Student: The target is the type I-E CRISPR-associated protein Cse2/CasB from Sphingomonas: MVEISKQFGSRDRDLRGAPPTMSSGDRAALRRMDLKREHVVDVAVIKLLTEVKIPRHVQMLDWQRWRMIAHIAAILSGTGKLTAHAPFRRFGAVLNEAGYSENRLLRLLSTHGDALYDQVYRATRIIAQKGKQPVDLWTMYHLLDPDQKQAERARIRIAQDYYTAEVADKGDVE

The starting binder is a nanobody: QVQLVESGGGLVQAEGSLRLSCLVSGDISNAVFIGWYRQAPGKQREFVARIIMDVVIQYADSVRGRFTISKDNSKKTLYLQMGSLQPEDTAVYYCRLGSPESYWGQGTQVTVSS

Computed backbone of the complex, before any changes:
């Protein structure tokens, strides 16, 4: 996930820096992609995952999840000024910091299947709008796991982190 | 469709104990958490304890070590065992269930005298 986040870096952030490997056109394609069109070949996704050395068989096994991760990372990176991923920025805690309501959280955690992708997209948009990135992209990857046991572990972690942040704020009864 | 009915409140002396019960009815298959909240006179309602997805238990710092949350799935009942009660624990205690919607019980009064 750190390597994915780095591909969205801007030249403007790095005076000496290596340019980002992803073009502005590729970043725009990832921000605007339609995840509901499953039979479309996402060249920008393939380029991203290949650049960060995700093995081809892993890409194909989890293709829809990787498309979503690429999309999330693009949204959170904005025009390349912002870092998308940090492993200690727990998704549930970041949602609480962003003012993601308890009603939205309850809906996210009770949603399964294809509708879950829409809920994760909406959560991502709120994080981006509030400027609360970076966030742990691994948690969202695991939440989208087609194995319900793995997805349930991610739901428990998200709920625990959200409500732990709520308690620390005091007056968190809604 | 979901209903929560609290019981077990009453008057108790400081350092005493009470057990609250919450009888749950209706469809709870999508529940995210079940727990206890309380509201003292003139104060905002506050979190006491909850069970998240039947796995994770959380307590407010003010009750940790004195209160124990548990549930009996066969009886569809949530419990709060309250020990070492102090006058500051005086409040209306509410059972709450979080699912795609949030449900509250009507509350049960707990009064701790010095």
């Amino acid at each position: 996930m750190v390597e994915i986040s780095k591909q969205f870096g801007s030249r403007d952030r790095d005076l000496r820096g290596a340019p980002p490997t992803m073009s502005s056109g590729d970043r725009a394609a990832l921000r605007r992609m339609d995840l509901k069109r499953e039979h479309v070949v996402d060249v920008a996704v393939i380029k991203l995952l290949t650049e960060v050395k995700i093995p081809r068989h892993v890409q194909m096994l989890d293709w829809q999840r990787w498309r979503m991760i690429a999309h999330i990372a693009a949204i959170l990176s904005g025009t390349g000024k912002l870092t998308a991923h940090a492993p200690f920025r727990r998704f549930g805690a970041v949602l609480n910091e962003a003012g993601y309501s308890e009603n939205r959280l309850l809906r996210l955690l009770s949603t399964h299947g294809d509708a879950l992708y829409d809920q994760v997209y909406r959560a991502t948009r709120i994080i981006a709008q509030k400027g609360k990135q970076p966030v742990d992209l691994w948690t969202m990857y695991h939440l989208l796991d087609p194995d319900q046991k793995q997805a349930e572990r991610a739901r428990i972690r998200i709920a625990q982190d959200y409500y732990t942040a709520e308690v620390a704020d005091k007056g968190d009864v809604e | 469709q979901v209903q929560l009915v609290e019981s077990g409140g009453g008057l108790v002396q400081a350092e005493g104990s009470l057990r609250l019960s919450c009888l749950v009815s209706g469809d709870i298959s999508n529940a995210v958490f079940i727990g206890w909240y309380r509201q003292a006179p003139g104060k905002q309602r506050e979190f006491v304890a909850r069970i998240i997805m039947d796995v994770v238990i959380q307590y407010a710092d003010s009750v940790r070590g004195r209160f124990t949350i548990s549930k009996d799935n066969s009886k569809k009942t949530l419990y709060l065992q309250m020990g070492s009660l102090q006058p500051e624990d005086t409040a209306v205690y509410y059972c709450r269930l979080g699912s795609p919607e949030s449900y509250w019980g009507q509350g049960t009064q707990v009064t701790v005298s010095s």

Where do they meet?

Tutor: On a mostly helical surface. Numbering runs sequentially along each chain, without an antibody scheme. The binder's CDR1 lies against target Leu106, Leu109 and Tyr163, CDR2 follows the stretch from Arg155 to Glu166, and CDR3 reaches Glu102 and Ser110. All structures and changes in binding here are predictions, not measurements. Each step starts from the baseline, the best design so far.

Student: What's Met53Phe in the binder likely to do to binding?

Tutor: Likely enhance it. This CDR2 position touches target Leu109, Arg155 and Ile156 before and after, so the rigid ring may simply fill that largely hydrophobic patch better than flexible methionine. Phe53 joins the baseline.

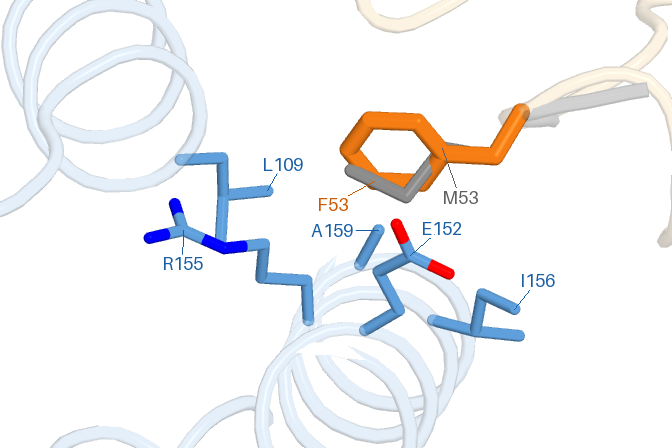
Met53Phe near target Leu109, Arg155 and Ile156, with the old side chain gray, the new one orange and target residues blue. Only one of the repeated predictions is pictured each time, with dashes for its possible hydrogen bonds; the description keeps to bonds found in a majority of the models.

Student: Following Ile52Leu and Phe53Met, how does the binder compare with the baseline?

Tutor: It's predicted to bind worse. In CDR2, residue 52 trades target Ala159 for Tyr163, while Met53 keeps only Ile156. Undoing the previous replacement probably contributes, and the baseline stays.

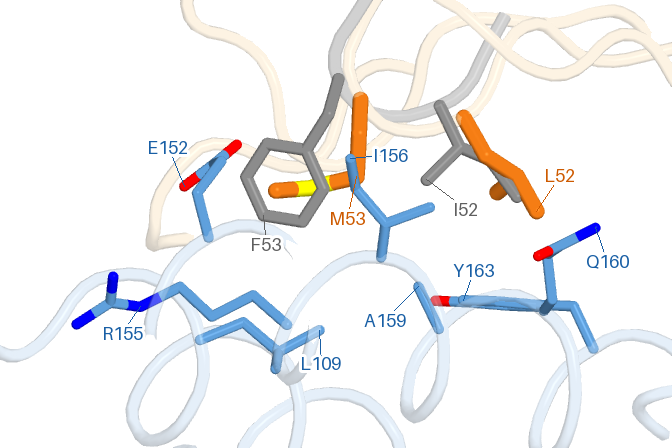
Ile52Leu and Phe53Met near target Leu109, Ile156, Ala159 and Tyr163.

Student: Are Phe33Leu, Ile52Phe and Phe53Val worth making?

Tutor: Probably not; binding is predicted to fall sharply, and the binder can't be placed reliably. Smaller side chains replace the rings that cover target Leu106 and Tyr163 from position 33, and Leu109, Arg155 and Ile156 from 53. That could leave gaps, while Phe52 could crowd target Ala159.

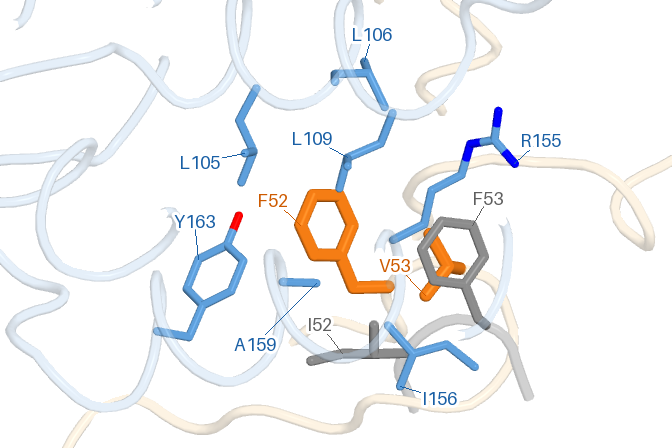
Ile52Phe and Phe53Val near target Leu109, Ile156, Ala159 and Tyr163.

Student: What are Phe33Ile, Arg50Met and Arg96Asn likely to do?

Tutor: Likely diminish binding greatly. In the baseline, binder Phe33 and Arg50 both rest against target Tyr163, and Arg96 forms a salt bridge with target Glu102. A ring and two positive charges go at once, with no dependable structure to apportion the blame.

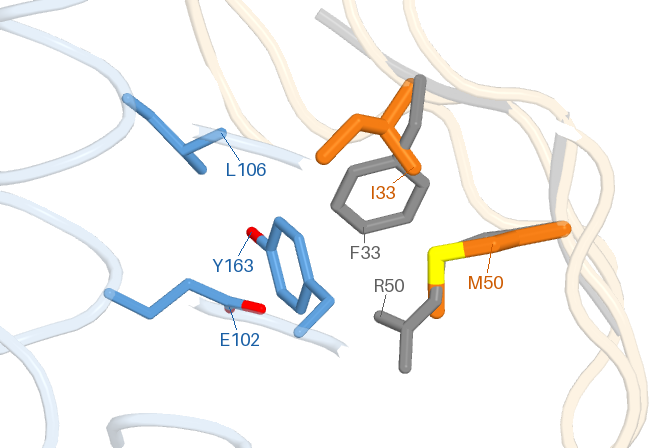
Phe33Ile and Arg50Met, overlaid on the earlier pose, near target Glu102, Leu106 and Tyr163.

Student: How does Arg96Gln alone compare with the baseline?

Tutor: It's expected to bind far worse, with no clear bound arrangement. Glutamine can form hydrogen bonds but is neutral, which suggests that target Glu102 needs the charge or reach of this CDR3 arginine.

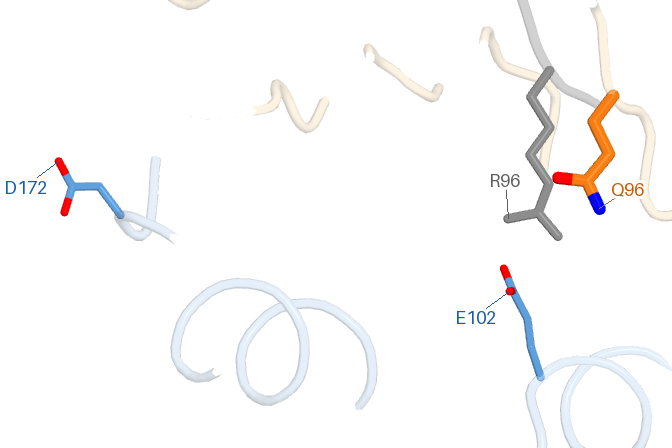
Arg96Gln with target Glu102 and Asp172.

Student: I'm thinking about Val55Ile with Arg96Glu. Worth it?

Tutor: Probably not; a large loss is predicted, and the pose is uncertain. Ile55 would add just a little bulk beside target Ile156. Glu96 is the likelier culprit, since it would face target Glu102 with a repelling charge.

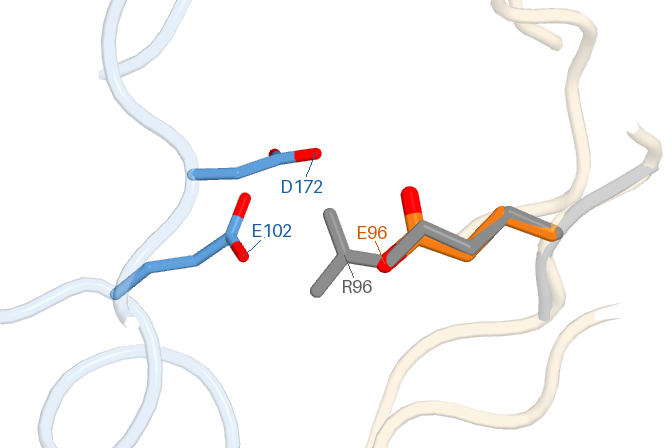
Arg96Glu, overlaid on the earlier pose, with target Glu102 and Asp172.

Student: What's the likely effect of Val56Ala, Ser99Val and Pro100Leu?

Tutor: Much weaker predicted binding. Binder Ala56 still meets target Gln160. In CDR3, residue 99 goes from grazing target Leu106 to a backbone hydrogen bond with Ser110, while residue 100 keeps Ser110 but loses Leu106. Binder Phe33 and Phe53 even gain target Glu102 and Ala159, respectively, so the contacts don't readily explain so large a drop.

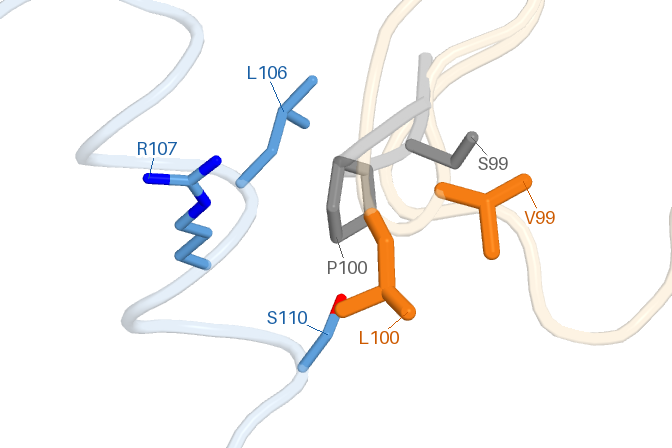
Ser99Val and Pro100Leu near target Leu106, Arg107 and Ser110.

Student: Following Gly98Leu, how does the binder compare?

Tutor: Its computed binding is far worse than the baseline's. Gly98, in CDR3, only brushes target Leu106. There may be too little room for leucine, though no trustworthy structure confirms a clash.

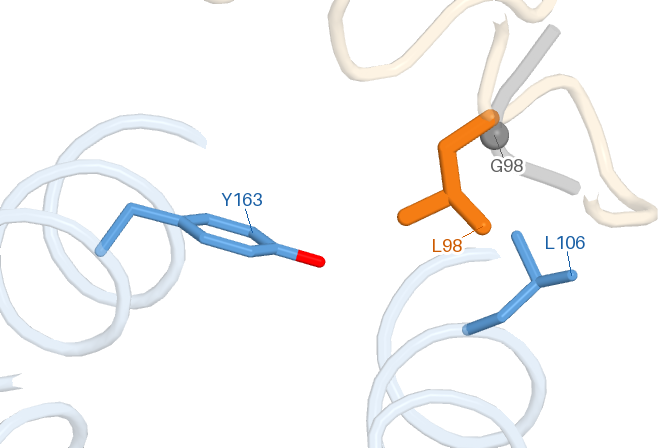
Gly98Leu near target Leu106 and Tyr163.

Student: Would Phe33Pro, Phe53Tyr and Ser99Thr be worthwhile?

Tutor: Probably not; predicted binding drops steeply, and the new contacts are unresolved. Proline removes the ring against target Leu106 and Tyr163 and may distort CDR1. Tyrosine brings a hydroxyl toward target Leu109 and Ile156, and threonine adds a branch near Leu106. Any could contribute.

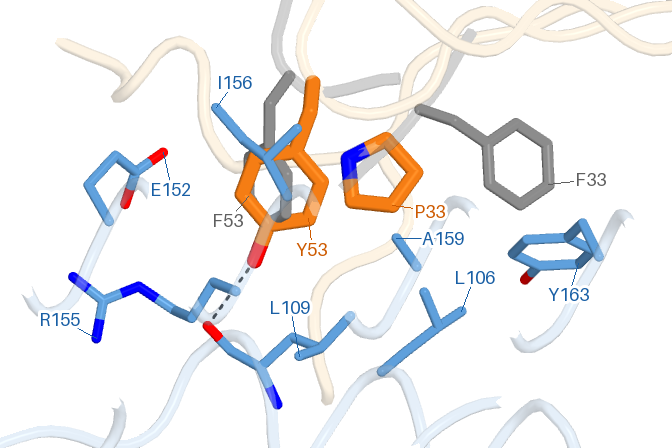
Phe33Pro and Phe53Tyr near target Leu106, Leu109, Ile156 and Tyr163.

Student: What are Ile57Thr and Gly98Ala likely to do to binding?

Tutor: Likely enhance it. Binder Ala98 now sits against target Leu106, so a methyl group may fit where leucine seemingly doesn't. Residue 57 has no lasting target contact in either form. The pose also shifts, with binder Ile52 gaining target Gln160 and binder Phe33 losing Leu106. Neither replacement can take sole credit, and both enter the baseline.

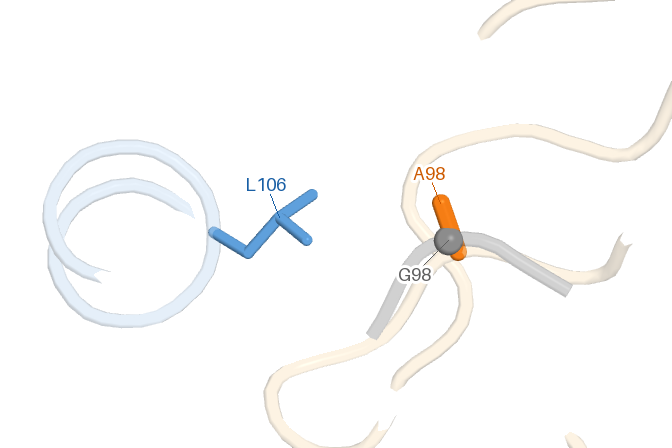
Gly98Ala beside target Leu106.

Student: With Asn30Arg and Ser99Glu, how does it compare with that baseline?

Tutor: It's predicted to bind far worse, without a settled pose. Binder Asn30, in CDR1, has a backbone hydrogen bond to target Ser110, and Ser99 skims target Leu106. Long, charged side chains may be hard to accommodate there.

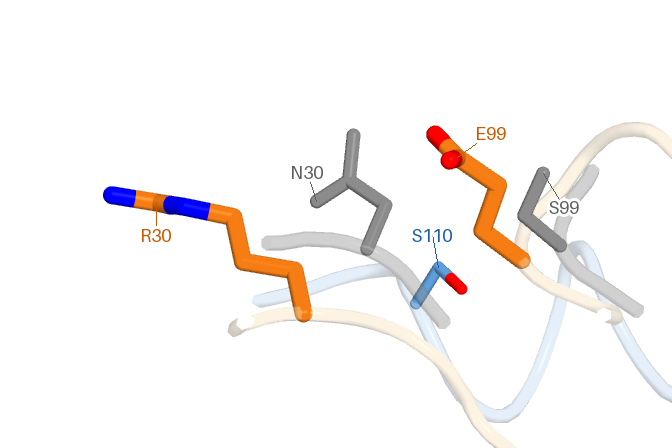
Asn30Arg and Ser99Glu near target Ser110.

Student: How about Val56Tyr, Gln58Ile and Ser99Ile? Worth it?

Tutor: Probably not; a steep fall in binding is expected, and no reliable complex emerges. Isoleucine can't reproduce binder Gln58's hydrogen bond to the backbone of target Gln160. Tyr56 might also crowd Gln160, and Ile99 might crowd target Leu106.

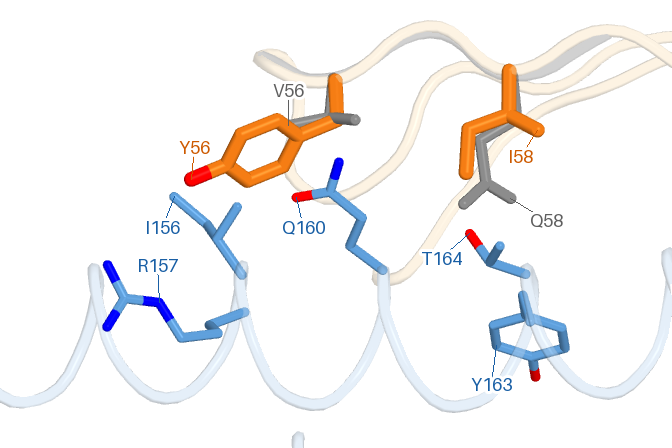
Val56Tyr and Gln58Ile, overlaid on the earlier pose, near target Ile156, Gln160 and Thr164.

Student: What's Arg96Met likely to do?

Tutor: Likely diminish binding severely, leaving the binder's placement in doubt. Methionine is long but uncharged, so, as with glutamine, losing the salt bridge to target Glu102 is the natural explanation.

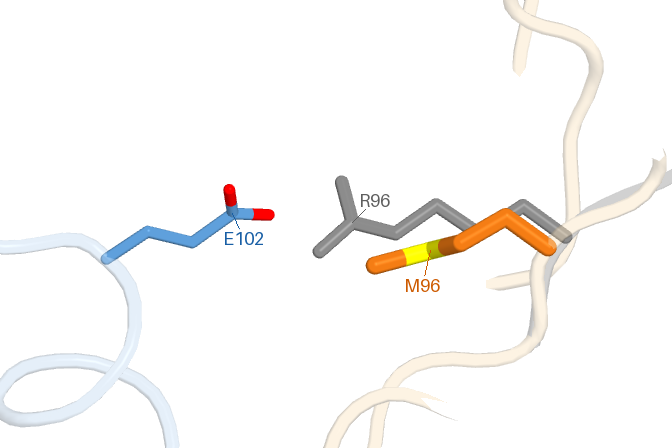
Arg96Met beside target Glu102.

Student: After Ile28Thr, Val55Gln and Tyr59Leu, how does the binder compare?

Tutor: It's predicted to bind better than the baseline. Residue 28, in CDR1, still makes no steady contact. In CDR2, Gln55 keeps valine's contact with target Ile156, and Leu59 newly grazes target Val167. Binder Val56 also gains Ile156, and framework Asp61 gains Val167. The benefit may come through these neighbors, though no replacement is isolated. All three carry forward.

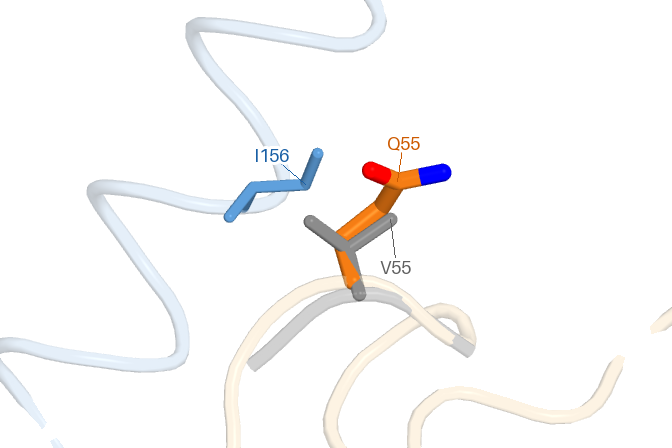
Val55Gln beside target Ile156.

Student: Is Arg50Leu with Leu59Phe worth making?

Tutor: Probably not; binding is predicted to fall a long way. Binder Leu50 still touches target Tyr163, but loses arginine's hydrogen bond to that residue's backbone and its salt bridge with Glu166. Phe59 loses the light touch on target Val167. The pose shifts too: binder Phe53 leaves target Leu109, and binder Gln58 exchanges Gln160 and Val167 for a hydrogen bond to Thr164. New contacts from binder Phe33 to Leu106 and binder Phe47 to Tyr163 apparently don't compensate.

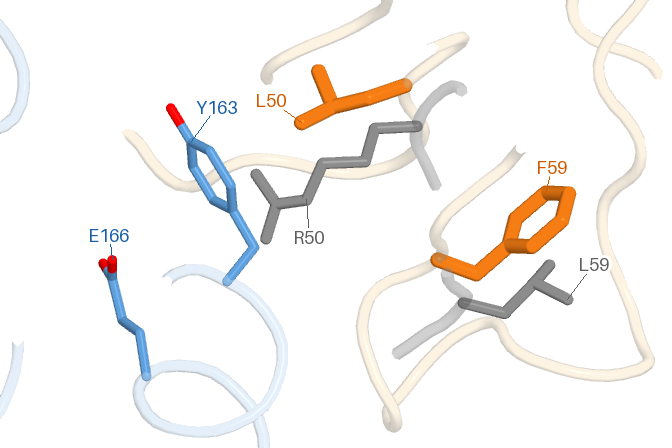
Arg50Leu and Leu59Phe with target Tyr163 and Glu166.

Student: What's Arg50Ile alone likely to do?

Tutor: Likely weaken binding greatly, with no convincing pose. Like leucine, isoleucine can't pair with target Glu166 or hydrogen-bond to Tyr163's backbone through its side chain. Hydrophobic contact alone seems insufficient at this CDR2 position.

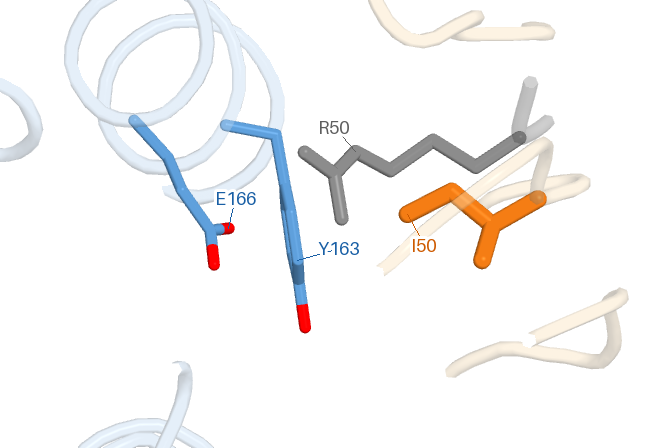
Arg50Ile near target Tyr163 and Glu166.

Student: Which design comes out best overall?

Tutor: The one carrying Ile28Thr, Met53Phe, Val55Gln, Ile57Thr, Tyr59Leu and Gly98Ala. It's predicted to bind far better than the start, with a confidently modelled interface.

Its sequence is: QVQLVESGGGLVQAEGSLRLSCLVSGDTSNAVFIGWYRQAPGKQREFVARIIFDQVTQLADSVRGRFTISKDNSKKTLYLQMGSLQPEDTAVYYCRLASPESYWGQGTQVTVSS

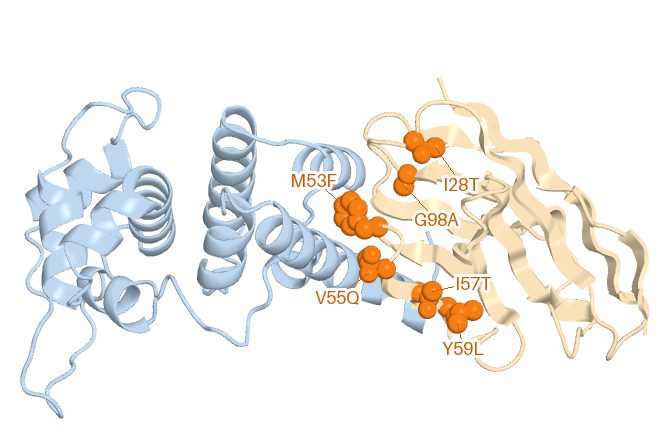
The whole final complex, with the target pale blue, the binder pale orange and side chains that differ from the start as orange spheres.

Student: So what does this target want from a binder?

Tutor: The predictions favor hydrophobic packing supported by two salt bridges: binder Arg96 to target Glu102, and binder Arg50 to target Glu166. Replacing either arginine, even on its own, is very costly in every variant tried.

For packing, they favor phenylalanine over methionine at binder 53, against target Leu109, Arg155 and Ile156, and a small residue such as alanine at 98, against Leu106. The best design also retains binder Phe33 on target Tyr163, Ile52 on Ala159, Val56 and Gln58 on Gln160, and Pro100 on Ser110. The evidence for those is weaker, because they change only in combination.

The predictions argue against neutral or acidic residues at binder 96, hydrophobic ones at 50 and leucine's bulk at 98. Larger residues at 99 also accompany losses, though never alone. Extra contacts by themselves don't guarantee better predicted binding.